Near the tail of our target sat an arginine, its positive charge beside a stretch of hydrophobic side chains. That target was the flagellar assembly factor FliW from Microbacteriaceae, and the binder was an antibody Fv.

The target sequence: MNLTFIAPPPGFDPHTVFDLTTVEGAAGLYTLEDVDGADLRLFLVAPQLFVPDYSPELTTEHFAPLGAADASDVDVFVVASIEDGAPVVNLLAPILVNPSTLSATQVILDEKDWPLRAELIRPAA

The starting antibody: VH: EVQLQQSGPELVKPGASVKMSCKASGYTLDNFPTHWVKQKPGQGLEWIGYIYPEEGIIKYNEKFKGKATLTSDKSSSTAYMELSSLASEDSAVYYCARLYGFFGIDYWGQGTLVTVSA VL: NIMMTQSPSSLAVSAGEKVTMSCKSSQSVESENFGLNYLAWYQQKPGQSPKLLIYWAKTRDSGVPDRFTGSGSGTDFTLTISSVQAEDLAVYYCHQTVSGPTFGGGTKLEIK

Folding the sequences together gives this model.
Amino acid sequence: MNLTFIAPPPGFDPHTVFDLTTVEGAAGLYTLEDVDGADLRLFLVAPQLFVPDYSPELTTEHFAPLGAADASDVDVFVVASIEDGAPVVNLLAPILVNPSTLSATQVILDEKDWPLRAELIRPAA
Amino acid sequence: EVQLQQSGPELVKPGASVKMSCKASGYTLDNFPTHWVKQKPGQGLEWIGYIYPEEGIIKYNEKFKGKATLTSDKSSSTAYMELSSLASEDSAVYYCARLYGFFGIDYWGQGTLVTVSA
Amino acid sequence: NIMMTQSPSSLAVSAGEKVTMSCKSSQSVESENFGLNYLAWYQQKPGQSPKLLIYWAKTRDSGVPDRFTGSGSGTDFTLTISSVQAEDLAVYYCHQTVSGPTFGGGTKLEIK
Repeated sequence: MNLTFIAPPPGFDPHTVFDLTTVEGAAGLYTLEDVDGADLRLFLVAPQLFVPDYSPELTTEHFAPLGAADASDVDVFVVASIEDGAPVVNLLAPILVNPSTLSATQVILDEKDWPLRAELIRPAA
Repeated sequence: EVQLQQSGPELVKPGASVKMSCKASGYTLDNFPTHWVKQKPGQGLEWIGYIYPEEGIIKYNEKFKGKATLTSDKSSSTAYMELSSLASEDSAVYYCARLYGFFGIDYWGQGTLVTVSA
Repeated sequence: NIMMTQSPSSLAVSAGEKVTMSCKSSQSVESENFGLNYLAWYQQKPGQSPKLLIYWAKTRDSGVPDRFTGSGSGTDFTLTISSVQAEDLAVYYCHQTVSGPTFGGGTKLEIK
């Protein structure tokens, strides 16, 4: 899925066009790669599978720039990185995607103290 | 709670086919790859393939192409494996298992024993 | 396909002893540029299905005793049981999911 960010993600200036790709056979894991060959790559997770308690409150200021009428029109992803051999996710600054317009943005949440670095634990059954 | 309930043991003749089931409960079957694994008596685990309905993906170990066929049914939350042209080397326990993202396989069914007797 | 080689194929120890078993892959099981090892360890007790012990090479699954320790990266991995107990009688399998999932041949642990 080719996405256009409404502004370059932090640290990725001036790049706004990325390819969001599922990881084959791995539910909820994605790569986000720059399409212009700059070798810029992020790993994203779908938080509903990996952080079931994550319920970010999205505002019109978050989703309207993506062409969305309400929060249910956007998909939420969180950036993952590796610390000490295990993934850590940024719950403070999710990536929002409108799949209808193929636009994306990274927002900083301020309604709750969401952690910048949260360890993933396999959810109990 | 997450459970994978497999169908009961099968005693079959050479050349026949068998279709076994794996019923998932406690989660949405389509949202996760379901893997199938063979274990002959006293031997190790051998990957057969997986089915991932949300992505529309079915993938086989090359050794099992033409032998195994993987399907699923969303309405019954059940994955299926059919083994064809059965021979004595197909006698084994067959497991279904859920792959949970990059955590790996986290739940296994109890296994289905298939015995091929002449 | 990534080949997974486990050694030894079997061993026997007395309760309370330390055991170490090896898993080697023919190619790296570390995710490219991300640094996550898609390597898991499974315990299969007699007559039971396999059970997840360790994922990401060294992270214990919930409820797994801390005597089980996974280590290694890339192509060389180790499972260590610091003080073996009678209930640890099992076959232990390593498993990779980075490219076409494959299992090692297993290490059978017996208690004298």

Every structure and outcome here was computed from models of the interface, not measured. Antibody residues carry VH or VL and are numbered sequentially along each chain; the rest are the target's. That arginine was Arg122, initially paired with VH Asp106 and VL Asp61. Each design was built on, and compared with, the best so far, which we'll call the template.

## Design 1: VH 103 and VL 33

We began with VH Phe103Arg + VL Asn33Asp. The phenylalanine, in CDR-H3, lay against Phe50, Ile121 and Arg122, while the CDR-L1 asparagine grazed Arg41 and Phe43.

This design was predicted to bind worse, and no reliable complex emerged. Plausibly, a positive charge suited neither the hydrophobic patch nor nearby Arg122.

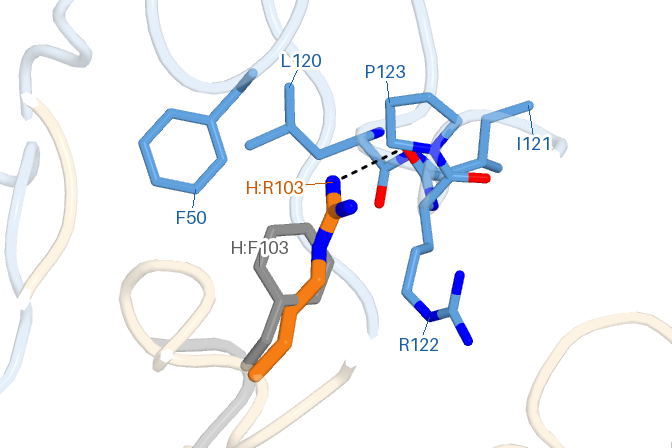
VH Phe103Arg near Phe50, Ile121 and Arg122, with the old side chain gray, the new one orange and the target blue. Here and below, any dashes link polar atoms that lie close in one sampled model; a bond that most other predictions lack is treated as absent in the text.

## Design 2: VH 57 and VL 36

Next came VH Ile57Val + VL Leu36Tyr. The CDR-H2 isoleucine had no lasting target contact; the CDR-L1 leucine rested on Ile82.

Predicted affinity was lower, and the binding geometry uncertain. Perhaps tyrosine fitted Ile82 less neatly than leucine.

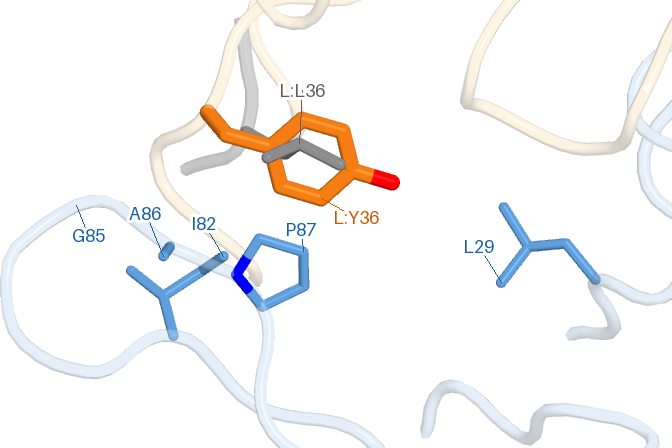
VL Leu36Tyr beside Ile82, Ala86 and Pro87.

## Design 3: VH 101, VL 36 and VL 55

Now consider VH Gly101Ala + VL Leu36Tyr + VL Tyr55Phe. The CDR-H3 glycine skimmed Ala26, Ala27 and Phe50, the leucine met Ile82, and the framework tyrosine brushed Ile121 and Arg122.

These replacements were predicted to weaken binding, leaving no dependable arrangement. An added methyl might have crowded CDR-H3, but the recurring VL Tyr36 was also suspect.

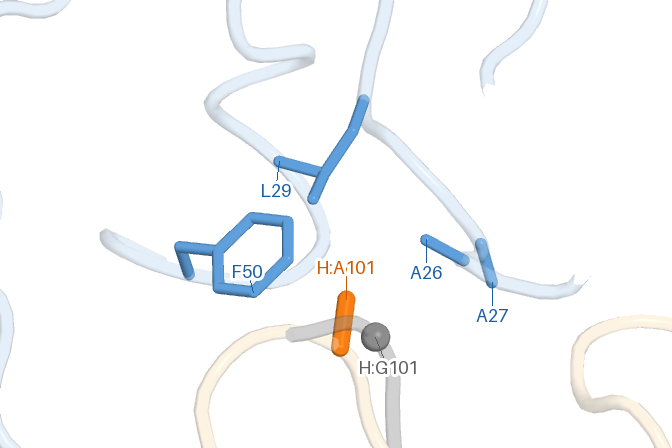
VH Gly101Ala near Ala26, Ala27 and Phe50.

## Design 4: VH 57 and VL 33

VH Ile57Val + VL Asn33Gly shortened two side chains, the first clear of the target, the second just reaching Arg41 and Phe43.

The pair was predicted to bind better and became the template. VH Val57 stayed clear and VL Gly33 remained marginal, so contacts didn't explain the gain. Still, the valine's presence here pointed to VL Tyr36 as design 2's likelier problem.

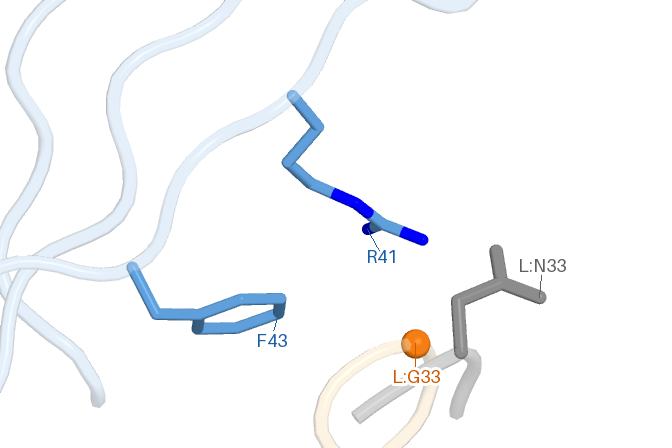
VL Asn33Gly beside Arg41 and Phe43.

## Design 5: VH 55, VH 99 and VL 34

Then came VH Glu55Tyr + VH Leu99Asp + VL Phe34Val. The glutamate and leucine only grazed Thr22 and Gly25, respectively. The CDR-L1 phenylalanine nestled among Leu29, Phe43, Ala80, Ser81 and Ile82.

Predicted affinity was far lower, with no trustworthy model of the complex. Valine probably underfilled that hydrophobic site, though either VH replacement could have contributed.

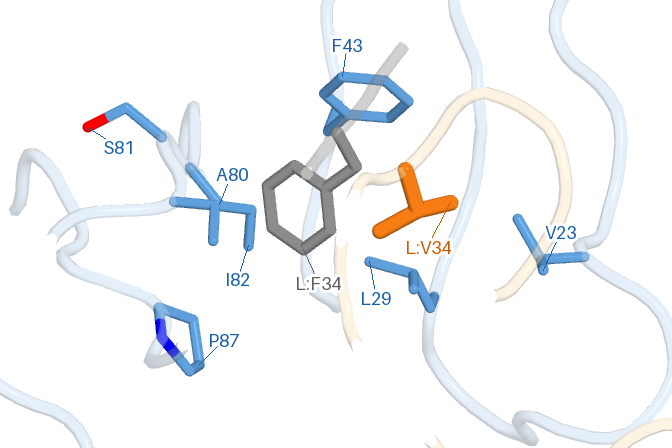
VL Phe34Val among Leu29, Phe43, Ala80 and Ile82.

## Design 6: VL 34 and VL 56

VL Phe34Tyr + VL Trp56Phe kept both positions aromatic. The phenylalanine occupied that same site, and the CDR-L2 tryptophan covered Ala86 and Pro87.

The antibody was predicted to bind much worse and couldn't be placed reliably. A buried hydroxyl may have lacked a partner, or the smaller ring may have covered Pro87 poorly.

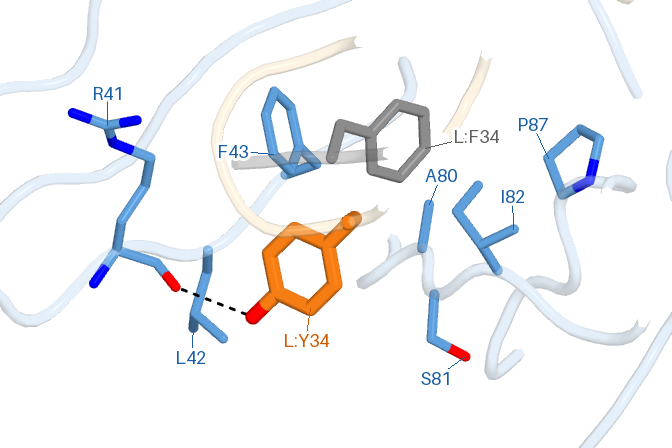
VL Phe34Tyr near Phe43, Ala80, Ser81 and Ile82.

## Design 7: VL 36 and VL 56

What about VL Leu36Ile + VL Trp56Met? The original residues met neighboring surfaces, leucine at Ile82 and tryptophan at Ala86 and Pro87.

The combination was predicted to weaken binding sharply, and its orientation was unresolved. Proline stacks well against aromatic rings, so flexible methionine was plausibly a poor substitute.

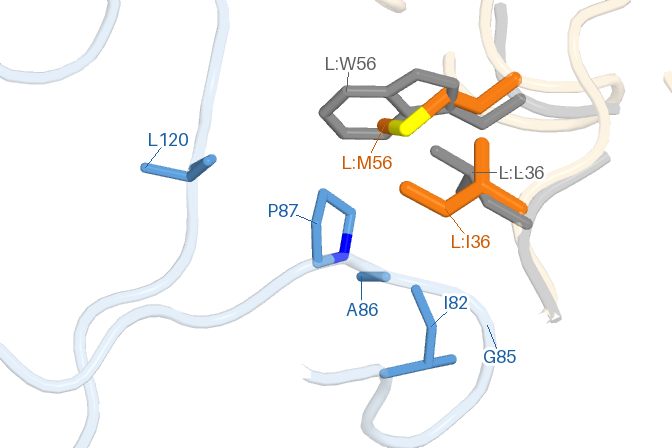
VL Leu36Ile + VL Trp56Met near Ile82, Ala86 and Pro87.

## Design 8: VH 107, VL 56 and VL 58

Here we had VH Tyr107Ile + VL Trp56Ile + VL Lys58Arg. The CDR-H3 tyrosine leaned on Ala125, the tryptophan on Ala86 and Pro87, and the CDR-L2 lysine lightly touched Asp84 and Gly85.

Predicted affinity fell steeply, without a credible complex. Three different replacements of VL Trp56 had now accompanied large losses, suggesting its broad ring mattered, though none was tested alone.

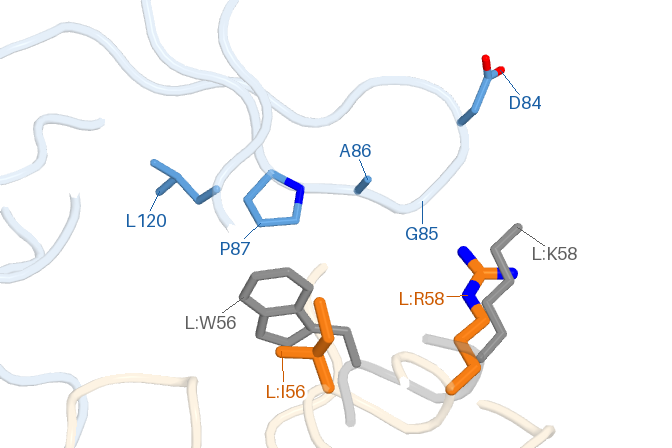
VL Trp56Ile + VL Lys58Arg near Asp84, Gly85, Ala86 and Pro87.

## Design 9: VH 103 and VL 36

VH Phe103Leu + VL Leu36Lys involved both sides of the interface. The phenylalanine contacted Phe50, Leu120, Ile121 and Arg122; the leucine, Ile82.

This one was predicted to bind far worse, its position on the target uncertain. Leucine may have been too small to replace the ring, and lysine's charge probably suited Ile82 poorly.

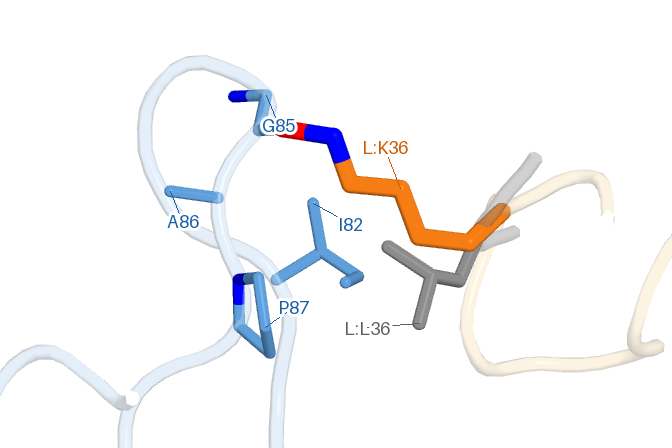
VL Leu36Lys beside Ile82, Ala86 and Pro87.

## Design 10: VL 33 and VL 38

VL Gly33Ala + VL Tyr38Asn stayed within CDR-L1. The glycine skirted Arg41 and Phe43, and the tyrosine just reached Ala26 and Leu29.

Predicted affinity was much lower, and no convincing arrangement appeared. Such faint contacts explained little; perhaps the tyrosine had supported the surrounding loops.

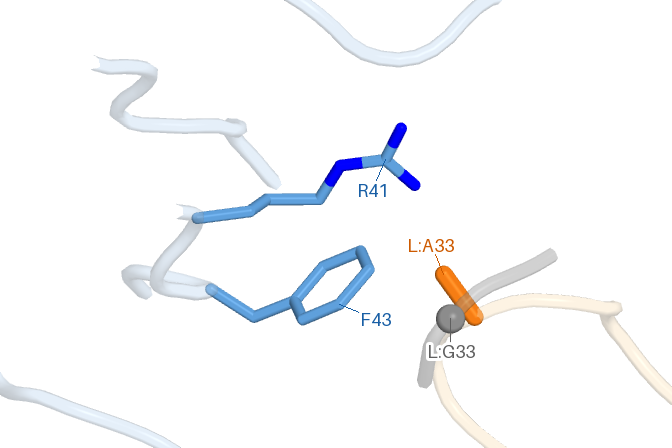
VL Gly33Ala beside Arg41 and Phe43.

## Design 11: VH 105 and VL 32

VH Ile105Leu + VL Glu32Asp made two conservative replacements. The CDR-H3 isoleucine had no persistent target contact, and the CDR-L1 glutamate brushed Arg41 and Phe43.

Together they were predicted to strengthen binding, giving a new template. VL Asp32 formed a salt bridge with Arg41 and hydrogen-bonded to it through its own backbone. VH Leu105 stayed off the target, and VH Phe103 lost contact with Ile121. The shorter acid may have positioned its charge better, though its effect wasn't isolated.

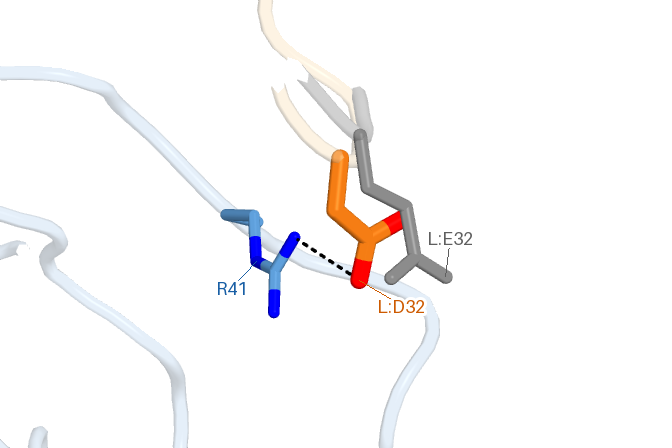
VL Glu32Asp beside Arg41.

## Design 12: VH 100 and VL 36

Next was VH Tyr100Phe + VL Leu36Ile. The CDR-H3 tyrosine lay against Phe50, Arg122 and Pro123, and the leucine against Ile82.

The result was predicted to bind worse. VH Phe100 kept Phe50 and Arg122 but lost Pro123, while VL Ile36 added Ala86 and Pro87. Elsewhere, VH Phe32 reached Leu49, VL Phe34 reached Pro87 and VL Tyr55 reached Arg122, but VL Asp32 lost its salt bridge to Arg41. The extra contacts apparently didn't make up for those losses.

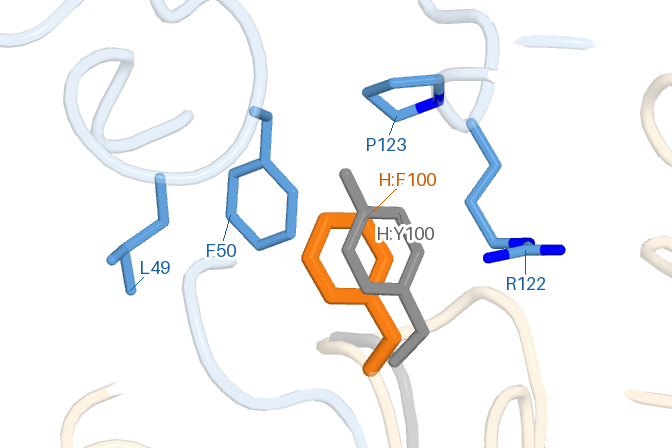
VH Tyr100Phe near Leu49, Phe50, Arg122 and Pro123.

## Design 13: VH 50, VL 35 and VL 36

In VH Tyr50Met + VL Gly35Val + VL Leu36Ile, the CDR-H2 tyrosine had grazed Glu24. The CDR-L1 glycine had skimmed Ile82, where the leucine sat.

Predicted affinity dropped a long way, with no dependable binding geometry. Adjacent beta-branched residues might have strained CDR-L1, although the lost tyrosine could also have mattered.

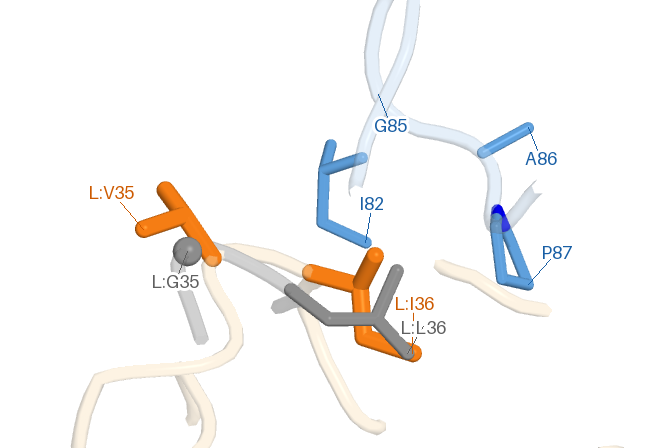
VL Gly35Val + VL Leu36Ile near Ile82, Ala86 and Pro87.

## Design 14: VH 33, VL 33 and VL 35

VH Pro33Tyr + VL Gly33Asp + VL Gly35Glu enlarged three lightly engaged residues. The CDR-H1 proline brushed Ala27, VL Gly33 bordered Arg41 and Phe43, and VL Gly35 bordered Ile82.

Predicted affinity was higher, and this became the template. VH Tyr33 lay along Gly25, Ala26 and Ala27, hydrogen-bonding to the Gly25 backbone. VL Asp33 met Phe43 and took over the Arg41 salt bridge from VL Asp32, which also lost its hydrogen bond. VL Glu35 remained peripheral. At Glu24, a hydrogen bond from VH Tyr50 replaced the salt bridge from VH Lys59, and VH Gly101 made a backbone-to-backbone hydrogen bond with Ala27.

Small target residues leave backbone accessible, which probably suited the new tyrosine, though the three replacements shared the credit. VL Asp33 had also appeared in design 1, making VH Arg103 the likelier problem there.

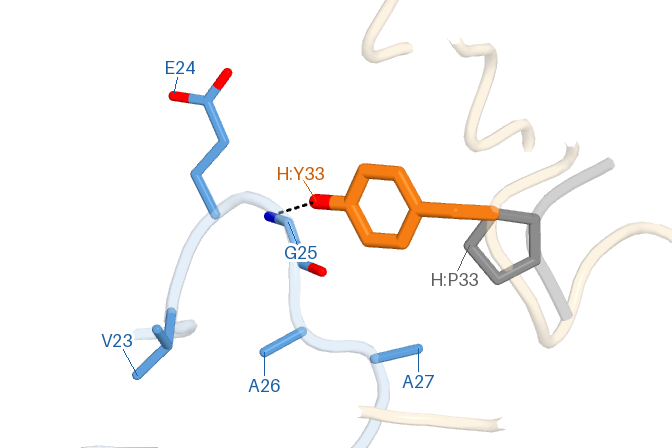
VH Pro33Tyr beside Glu24, Gly25, Ala26 and Ala27.

## Design 15: VH 52 and VL 36

VH Tyr52Phe + VL Leu36Thr altered the CDR-H2 tyrosine resting on Ala27 and the leucine on Ile82.

The replacements were predicted to weaken binding. Both kept those contacts, and VL Thr36 hydrogen-bonded to the Gly85 backbone, but VL Trp56 lost Ala86. The new bond may not have repaid the reduced hydrophobic coverage.

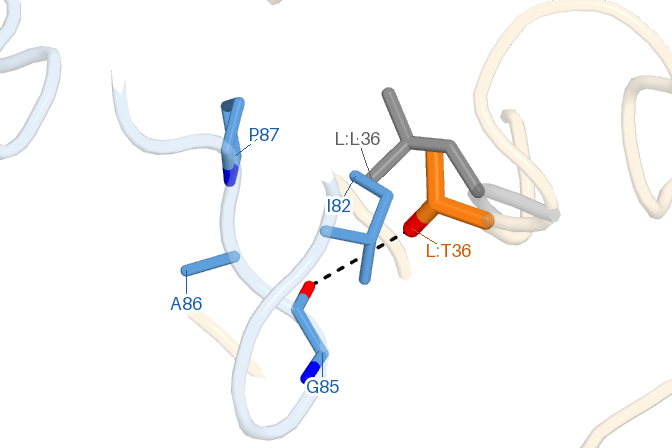
VL Leu36Thr near Ile82, Gly85 and Ala86.

## The resulting antibody

Design 14 was the overall best, predicted to bind far better than the start, with a confidently modelled interface. It carried VH Pro33Tyr + VH Ile57Val + VH Ile105Leu + VL Glu32Asp + VL Asn33Asp + VL Gly35Glu.

Its sequence: VH: EVQLQQSGPELVKPGASVKMSCKASGYTLDNFYTHWVKQKPGQGLEWIGYIYPEEGVIKYNEKFKGKATLTSDKSSSTAYMELSSLASEDSAVYYCARLYGFFGLDYWGQGTLVTVSA VL: NIMMTQSPSSLAVSAGEKVTMSCKSSQSVESDDFELNYLAWYQQKPGQSPKLLIYWAKTRDSGVPDRFTGSGSGTDFTLTISSVQAEDLAVYYCHQTVSGPTFGGGTKLEIK

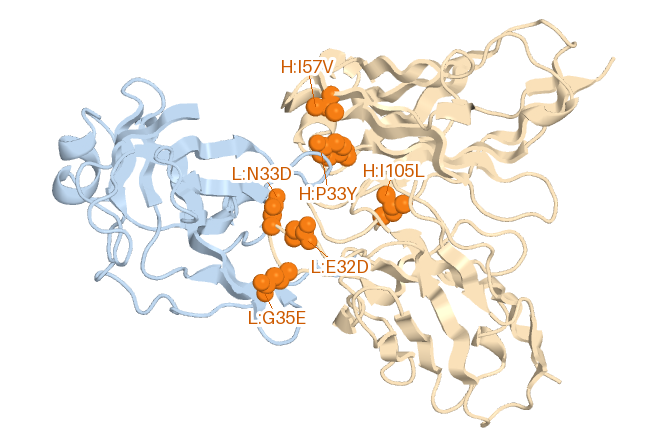
The whole final complex, with the target pale blue, the binder pale orange and side chains differing from the start as orange spheres.

So what did this target want? The predictions favored aromatic rings on its hydrophobic surfaces: VH Tyr100, VH Phe102 and VH Phe103 around Phe50, VL Phe34 between Phe43 and Ile82, and VL Trp56 over Pro87. Leucine remained preferred at VL 36, against Ile82. The arginines were matched by acids, with VH Asp106 and VL Asp61 at Arg122, and an aspartate at VL 32 or VL 33 for Arg41. The loop from Glu24 to Ala27 suited hydrogen-bonding tyrosines at VH 33 and VH 50, alongside the backbone of VH Gly101.

With the caution that replacements always came in groups, the predictions argued against shrinking those rings, putting positive charge on the hydrophobic patches, or trading hydrophobic coverage for a hydrogen bond. They favored keeping that core and building complementary contacts around its edge.